A protein surface that mixes nonpolar side chains with amides and charges poses a double problem: a binder must fit its shape while replacing the hydrogen bonds that polar groups lose when water leaves. Here the surface belongs to protein TusB from Buchnera aphidicola subsp. Baizongia pistaciae, and its partner is a 64-residue minibinder.

Target sequence: MLHILMRSPFETNMVLLMNMLESVDDILMLQNSVVLALKNNVFLNKILSYSVSMYALKQDLCARGILDNISPNVNVIGYNRFVDLTVKHKQQMSW

Starting binder sequence: QRVDVSAFVIALEILEPRIPSREFREFVREVLSDVERQGYYFSKRTLERFARRARRFIALIGDD

Here is the predicted structure of the unmutated complex.
Amino acid sequence: MLHILMRSPFETNMVLLMNMLESVDDILMLQNSVVLALKNNVFLNKILSYSVSMYALKQDLCARGILDNISPNVNVIGYNRFVDLTVKHKQQMSW
Amino acid sequence: QRVDVSAFVIALEILEPRIPSREFREFVREVLSDVERQGYYFSKRTLERFARRARRFIALIGDD
């Protein structure tokens, strides 16, 4: 399943998200949700413990001035990989 | 076999203002019109065809 995050972690049910994760899932962070990718984010290490792949859109990181502070465990992606992720999974959930 | 295209539609809506092309805007409108007619479930073949078209537009502007 592809999990699409667009809102701040403070506006998202992060506990429910983590309870739904399976190892085949991908997490895609867009817009305000990209702050979840910061090195010191309190949710980041917990989510990574589920062995899911995490992706953040470079353009949204740059717009917020945080690209230099992103955890090395998050994949920073461009528009092509963004499209590829949306085709990879047959099911998705928006948060 | 049908797939949920909601994520792909979100991608097109995010990309539309970032790709300065009338042809891309017309393509996004085409996809949204199909969604309005038949909902968010396309054949996998149709989704893959639309995704290839989207990638060609992205290639024209370069990956930023």
């Amino acid at each position: 399943m592809l999990h699409i995050l667009m809102r701040s972690p403070f506006e998202t049910n992060m506990v429910l998200l983590m309870n739904m994760l399976e190892s085949v899932d991908d997490i895609l962070m867009l817009q305000n949700s990209v702050v979840l990718a910061l090195k010191n984010n309190v949710f980041l290490n917990k989510i990574l413990s589920y062995s899911v792949s995490m992706y953040a859109l470079k353009q949204d990181l740059c717009a917020r001035g945080i690209l230099d502070n992103i955890s090395p465990n998050v994949n920073v992606i461009g528009y092509n990989r963004f499209v590829d992720l949306t085709v990879k999974h047959k099911q998705q959930m928006s948060w | 076999q049908r797939v949920d295209v909601s994520a792909f539609v979100i991608a097109l809506e995010i990309l539309e203002p970032r790709i300065p092309s009338r042809e891309f805007r017309e393509f996004v409108r085409e996809v949204l019109s199909d969604v309005e007619r038949q909902g968010y479930y396309f054949s996998k073949r149709t989704l893959e065809r639309f995704a290839r078209r989207a990638r060609r537009f992205i290639a024209l502007i370069g990956d930023d």

Every structure below, and every gain, loss or tie in binding, is a computational estimate rather than a measurement. Each step mutates the reference, meaning the best binder so far, and is compared with it.

## Step 1: I58S

Q: What verdict would you give I58S for binding the target?

A: Unfavourable; predicted binding falls sharply. Ile58, in the binder's third helix, rests against target Tyr79 and Asn80. Serine hydrogen-bonds to Asn80 but leaves Tyr79, and binder Asp63 loses its bond to that tyrosine's backbone. A small polar group apparently cannot replace the nonpolar cover.

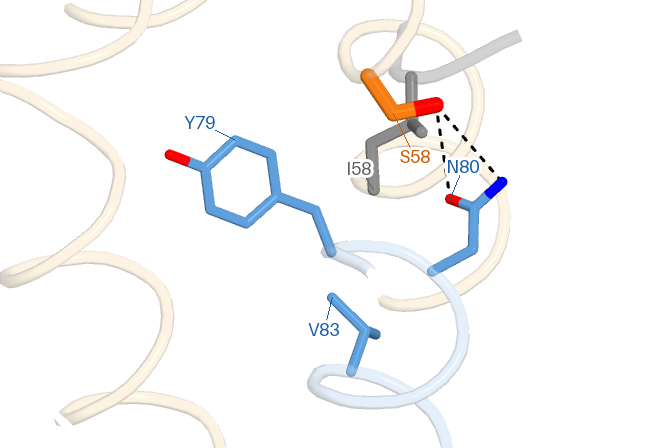
I58S beside target Tyr79, Asn80 and Val83, with the old side chain gray, the new one orange and target residues blue. The close-ups each come from a single predicted structure, whose polar contacts are dashed; the text goes by what most predictions agree on, which may be fewer bonds.

## Step 2: D4R/L15Y

Q: Is D4R/L15Y predicted to strengthen or weaken binding?

A: Predicted to weaken it greatly. In the reference, first-strand Asp4 grazes target Lys90 and Gln92, and first-helix Leu15 meets target Tyr79. The variant cannot be placed reliably, so charge repulsion near Lys90 and crowding at Tyr79 are only guesses.

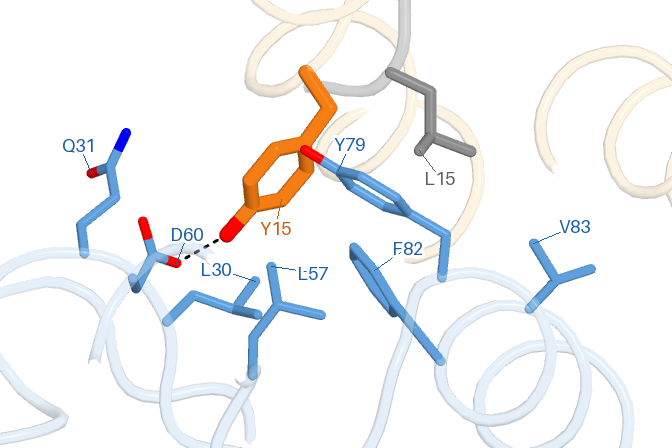
L15Y with target Tyr79, Phe82 and Val83.

## Step 3: S6H/L15V

Q: Could you tell me whether S6H/L15V loses or gains affinity relative to the reference?

A: It loses predicted affinity. In the binder's first helix, His6 only brushes target Gln92, where serine sat closely. The shorter Val15 still reaches target Tyr79. A looser fit or valine's poorer helix propensity could contribute.

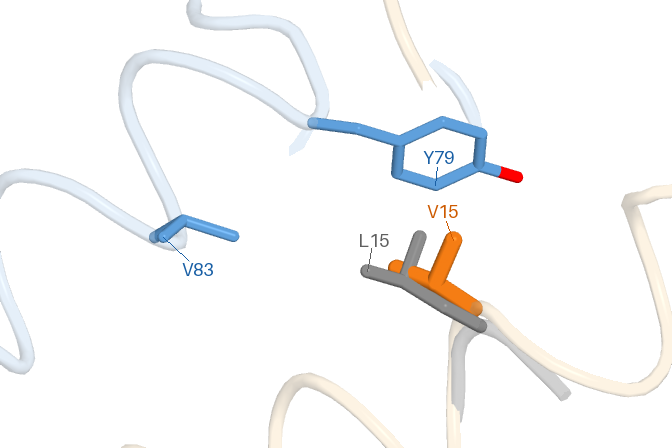
L15V with target Tyr79 and Val83.

## Step 4: A11W/R55W

Q: How would you judge A11W/R55W for binding?

A: Unfavourable; computed binding drops steeply. The reference sets first-helix Ala11 against target Phe82, while third-helix Arg55 lies along target Val83 and forms a salt bridge with Asp84. Tryptophan cannot keep that bridge and adds considerable bulk at both positions, but no trustworthy complex emerges to show what matters.

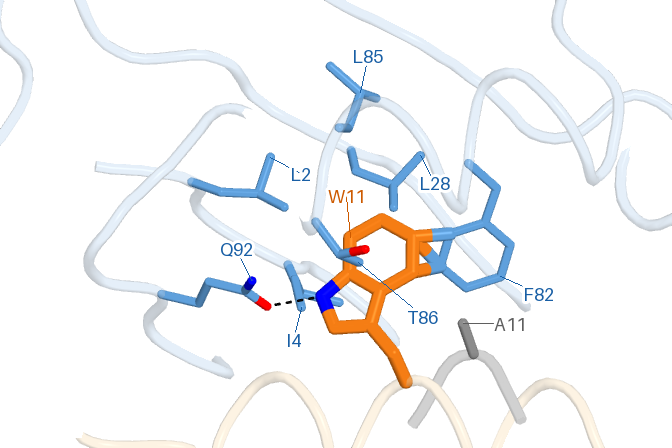
A11W with target Leu2, Ile4, Phe82 and Thr86.

## Step 5: A7S/F8L/D63Q

Q: Should A7S/F8L/D63Q strengthen or weaken binding?

A: It is predicted to weaken it. In the binder's first helix, Ser7 keeps alanine's contacts with target Thr86 and Gln92, but Leu8 scarcely reaches target Val83, which phenylalanine covered. In the binder's tail, Gln63 touches target Tyr79 but trades the bond to its backbone for one to Gln59. Either loss could matter.

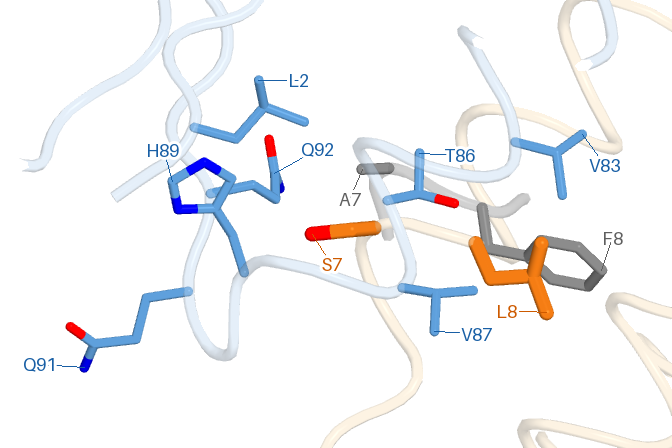
A7S/F8L with target Val83, Thr86 and Gln92.

## Step 6: D4E/A11L

Q: Does D4E/A11L lose or gain affinity relative to the reference?

A: It gains predicted affinity and becomes the reference. Where aspartate made only glancing contact, binder Glu4 pairs backbone to backbone with target Lys90 and hydrogen-bonds to the Gln92 backbone. Binder Leu11 keeps alanine's contact with target Phe82 and extends to Val83. Better strand pairing and fuller nonpolar packing are both plausible causes, and this step cannot separate them.

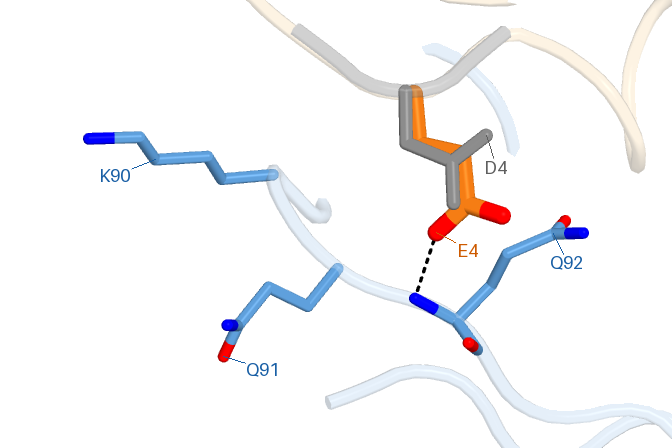
D4E with target Lys90, Gln91 and Gln92.

## Step 7: V3D/L11W

Q: What is your verdict on V3D/L11W?

A: Unfavourable; modelled binding goes far down. Binder Trp11 retains leucine's partners and adds target Thr86, but the binder shifts position. Its Asp3 pairs with the backbone of target Ser94, whereas valine lay against Lys90, and its Glu4 loses the bonds to target Lys90 and Gln92. The large ring, the new charge or both may displace the strand.

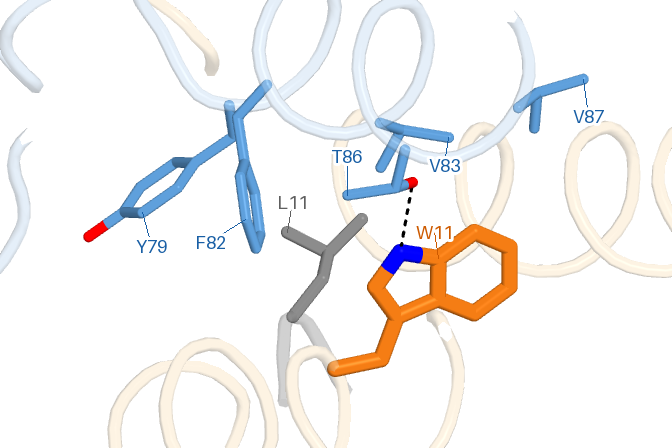
L11W with target Phe82, Val83 and Thr86.

## Step 8: R2D/V3Q/A7T

Q: Is R2D/V3Q/A7T expected to strengthen or weaken binding?

A: Expected to weaken it. Binder Asp2 gives up arginine's faint contact with target Lys90. Yet binder Gln3 adds hydrogen bonds to the target backbone at Thr86, Val87 and His89, and binder Thr7 newly reaches target Leu2, Ile4 and Phe82. Although binder Ser6 loses a bond to target Gln92, the contacts do not readily explain the decline.

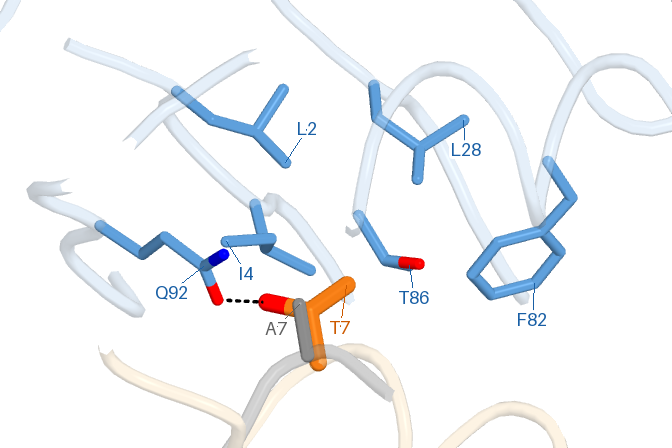
A7T with target Leu2, Ile4, Phe82 and Thr86.

## Step 9: F50Y/A54L/D64N

Q: Please tell me whether F50Y/A54L/D64N loses or gains affinity.

A: It gains computed affinity, and all three mutations enter the reference. In the binder's third helix, Leu54 reaches target Val83, which alanine did not, while position 50 stays off the interface. The binder's terminal Asn64 makes a backbone hydrogen bond to target Lys58, previously just grazed. Burying more of Val83 is an attractive explanation, though no variant isolates it.

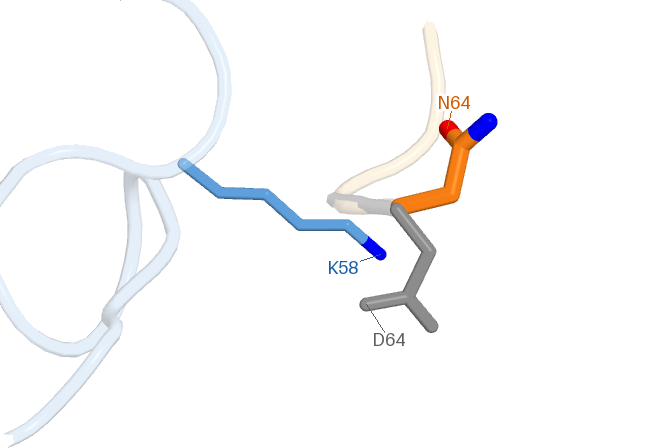
D64N with target Lys58.

## Step 10: K44V/R55E

Q: What verdict would you give K44V/R55E?

A: Unfavourable; predicted binding goes down. In the binder's third helix, Val44 loses lysine's hydrogen bond to the backbone of target Val87. Binder Glu55 still touches target Val83, but loses the Asn80 backbone bond and puts a negative charge beside Asp84, probably turning attraction into repulsion.

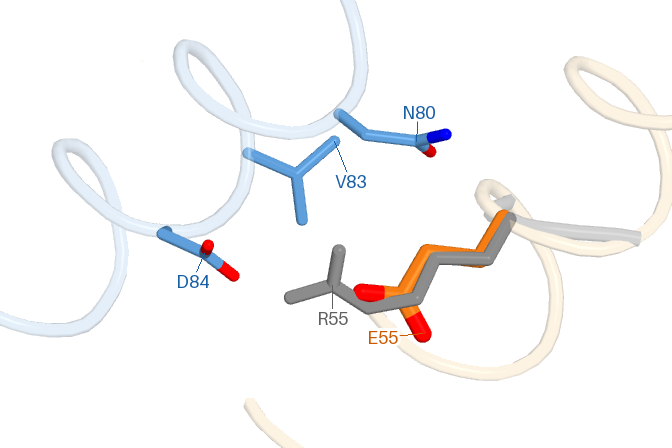
R55E with target Asn80, Val83 and Asp84.

## Step 11: R55K

Q: Is R55K predicted to strengthen or weaken binding?

A: Predicted to weaken it. Binder Lys55 preserves the contact with target Val83 and the salt bridge to Asp84, but not the bond to the Asn80 backbone. Positive charge alone therefore seems insufficient: arginine's broad guanidinium group can donate hydrogen bonds across a wider span than lysine's amine.

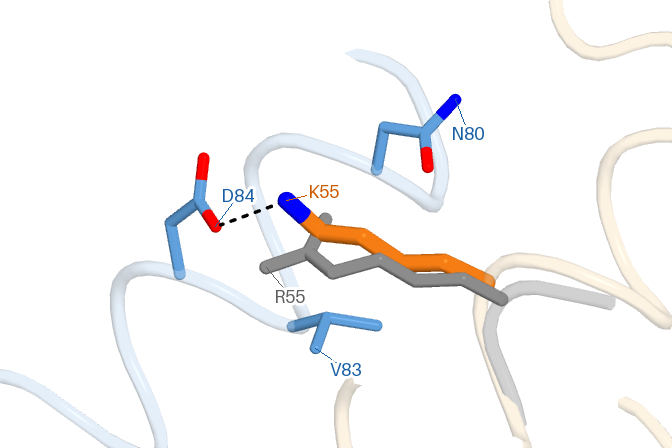
R55K with target Asn80, Val83 and Asp84.

## Step 12: L47N/R55E/D63R

Q: Would L47N/R55E/D63R lose or gain affinity against the reference?

A: It loses a great deal of predicted affinity. In the binder's third helix, Asn47 exchanges leucine's nonpolar contact with target Val87 for a bond to the Thr86 backbone. Binder Glu55 again faces target Asp84. Binder Arg63 abandons aspartate's hold on target Gly78, Tyr79 and Asn80, where backbone amides likely suit a carboxylate. These costs may add up.

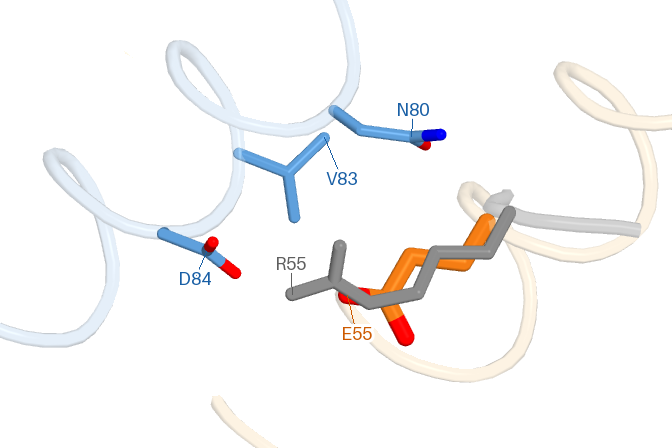
R55E beside target Asn80, Val83 and Asp84.

## Step 13: L15F/N64Q

Q: How would you rate L15F/N64Q for binding?

A: Unfavourable; computed binding falls a long way. Binder Phe15 meets target Tyr79 as leucine did, while binder Gln64 bonds through its backbone to target Asn80 instead of Lys58. Binder Glu4 and Ser6 lose backbone bonds to target Gln92. The larger ring or the relocated tail may strain the fit elsewhere.

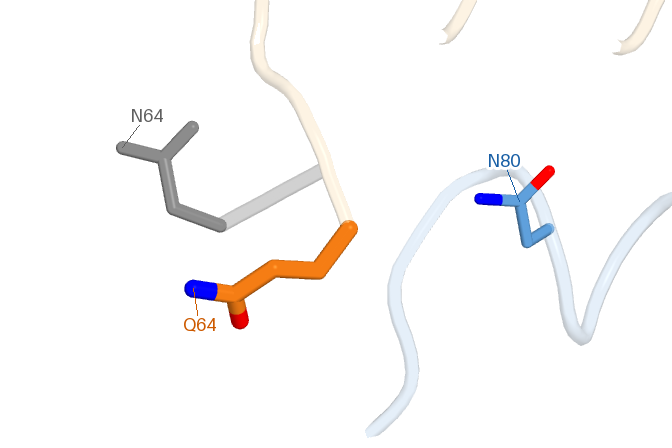
N64Q with target Asn80, the old binder laid onto the new pose.

## Step 14: V3M

Q: Should V3M strengthen or weaken binding?

A: It is predicted to strengthen it slightly, and Met3 joins the reference. On the binder's first strand, both valine and methionine lie against target Lys90. The flexible methionine may follow lysine's hydrocarbon stem better, but the unchanged contacts leave the gain unexplained.

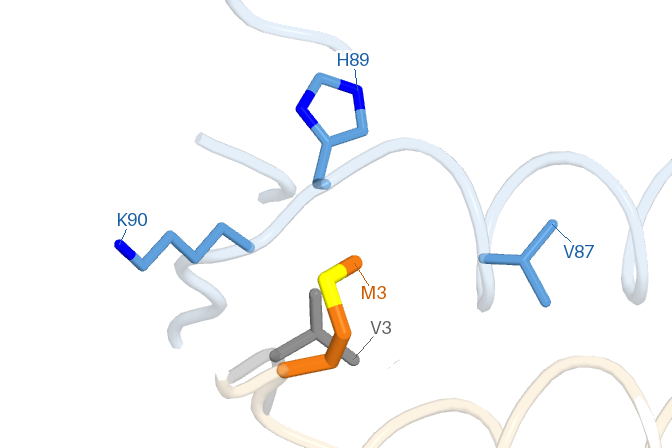
V3M with target Val87, His89 and Lys90.

## Step 15: E4Q/I10R/F42L

Q: Could you say whether E4Q/I10R/F42L loses or gains affinity?

A: Neither; predicted affinity is about level, and the reference stays. Binder Gln4 keeps the hydrogen bonds to target Lys90 and Gln92, suggesting that the charge is dispensable. In the binder's first helix, Arg10 retains target Met6 and swaps Ile4 for Leu30. Binder position 42, on the second strand, has no lasting target contact either way.

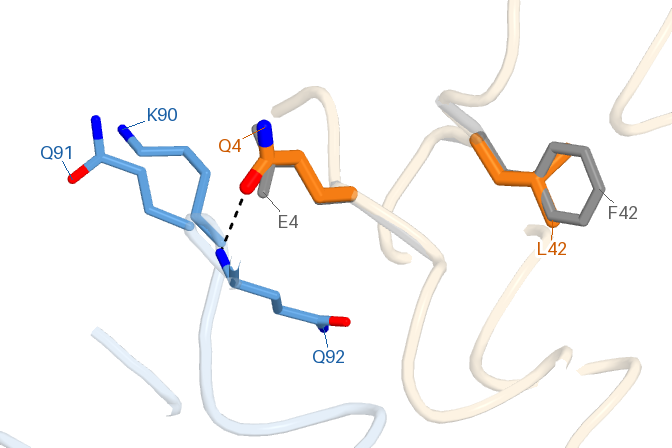
E4Q/F42L with target Lys90, Gln91 and Gln92.

## Step 16: Q1S/E4S/R18E

Q: What verdict does Q1S/E4S/R18E earn?

A: Neutral; modelled binding is roughly flat, and nothing is carried forward. The binder's terminal Ser1 adds a hydrogen bond to target Lys90. Binder Ser4 sheds some of glutamate's contacts but keeps its own backbone bonds. In the first helix, binder Glu18 loses arginine's bond to target Tyr79. These effects may be small or may cancel.

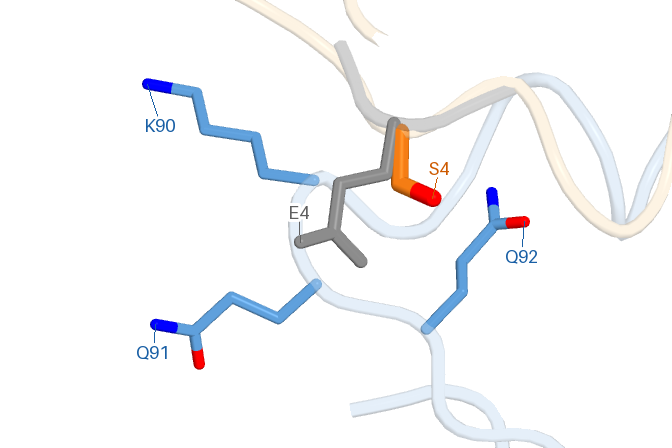
E4S with target Lys90, Gln91 and Gln92.

## Step 17: E4Q/I14V/R18E

Q: Is E4Q/I14V/R18E predicted to strengthen or weaken binding?

A: Neither; predicted binding stays about the same, and the reference stands. Binder Gln4 again preserves the strand pairing. In the first helix, binder Val14 loses isoleucine's contact with target Phe82, and binder Glu18 bonds to target Gln59 instead of Tyr79. These positions appear to tolerate some change.

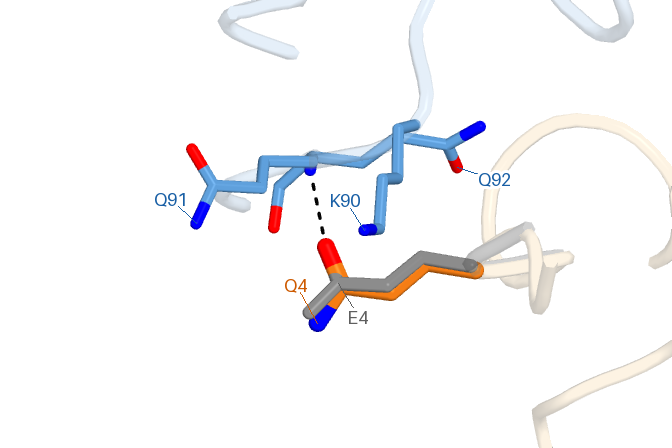
E4Q with target Lys90, Gln91 and Gln92.

## Step 18: E4S/G62F/N64E

Q: Does E4S/G62F/N64E lose or gain affinity relative to the reference?

A: Neither; computed affinity hardly moves, so the reference is kept. Binder Ser4 maintains the backbone pairing. In the binder's tail, Phe62 newly touches target Tyr79, and Glu64 leaves the edge of target Lys58 to bond with Gln59, Tyr79 and Asn80. Binder Asp63 loses target Gly78, and binder Arg55 a bond to target Asn80, so new contacts may merely replace old ones.

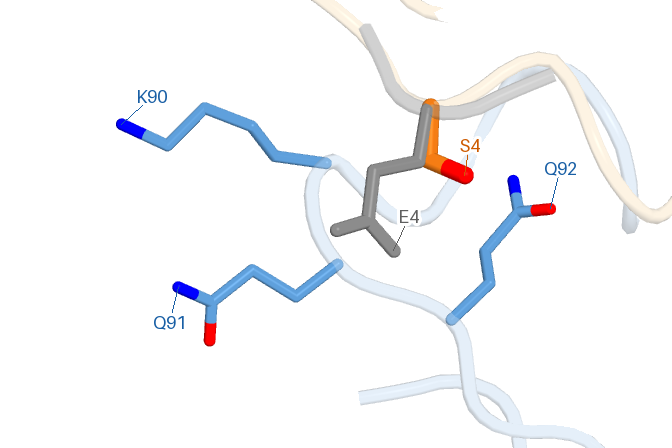
E4S beside target Lys90, Gln91 and Gln92.

## The resulting design

The best design is the reference from step 14. It carries V3M/D4E/A11L/F50Y/A54L/D64N and is predicted to bind far better than the start.

Final binder sequence: QRMEVSAFVILLEILEPRIPSREFREFVREVLSDVERQGYYFSKRTLERYARRLRRFIALIGDN

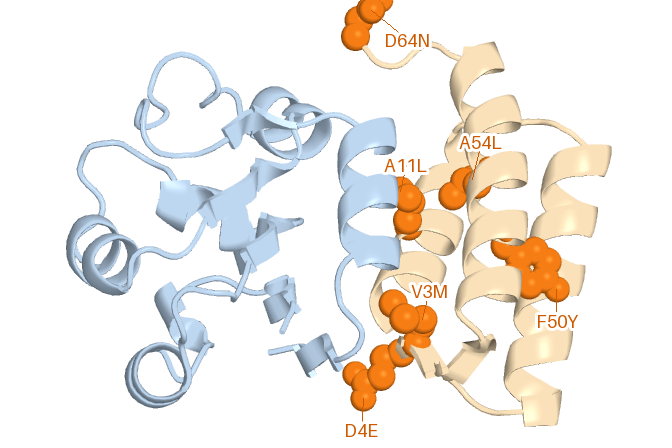
The whole final complex, with the target pale blue, the binder pale orange and side chains that differ from the start as orange spheres.

## What this target wants

The predictions favour nonpolar cover over target Tyr79, Phe82, Val83 and Val87, supplied by binder Leu11, Ile14, Leu15, Leu47, Leu54 and Ile58, with Ala7 and Phe8 against target Thr86. Among these binder residues, only Ile58 is tested alone.

They also favour arginine at binder position 55, linking target Asn80 and Asp84, and probably aspartate at binder position 63, against the backbone of target Tyr79 and Asn80. Binder position 4 pairs through its backbone with target Lys90 and seems to accept glutamate, glutamine or serine, while methionine has a slight edge over valine at position 3. Binder positions 1, 10, 14, 18, 42 and 62 appear to allow some variation.

On the binder, the predictions argue against serine at 58 and against replacing Arg55, even with lysine. Less certainly, because these mutations come in combinations, they disfavour tryptophan at 11, aromatic rings or valine at 15, and the loss of Asp63. Extra contacts alone do not ensure better predicted binding; the favoured designs fill the nonpolar patch with medium-sized aliphatic side chains while keeping the polar anchors around it in place.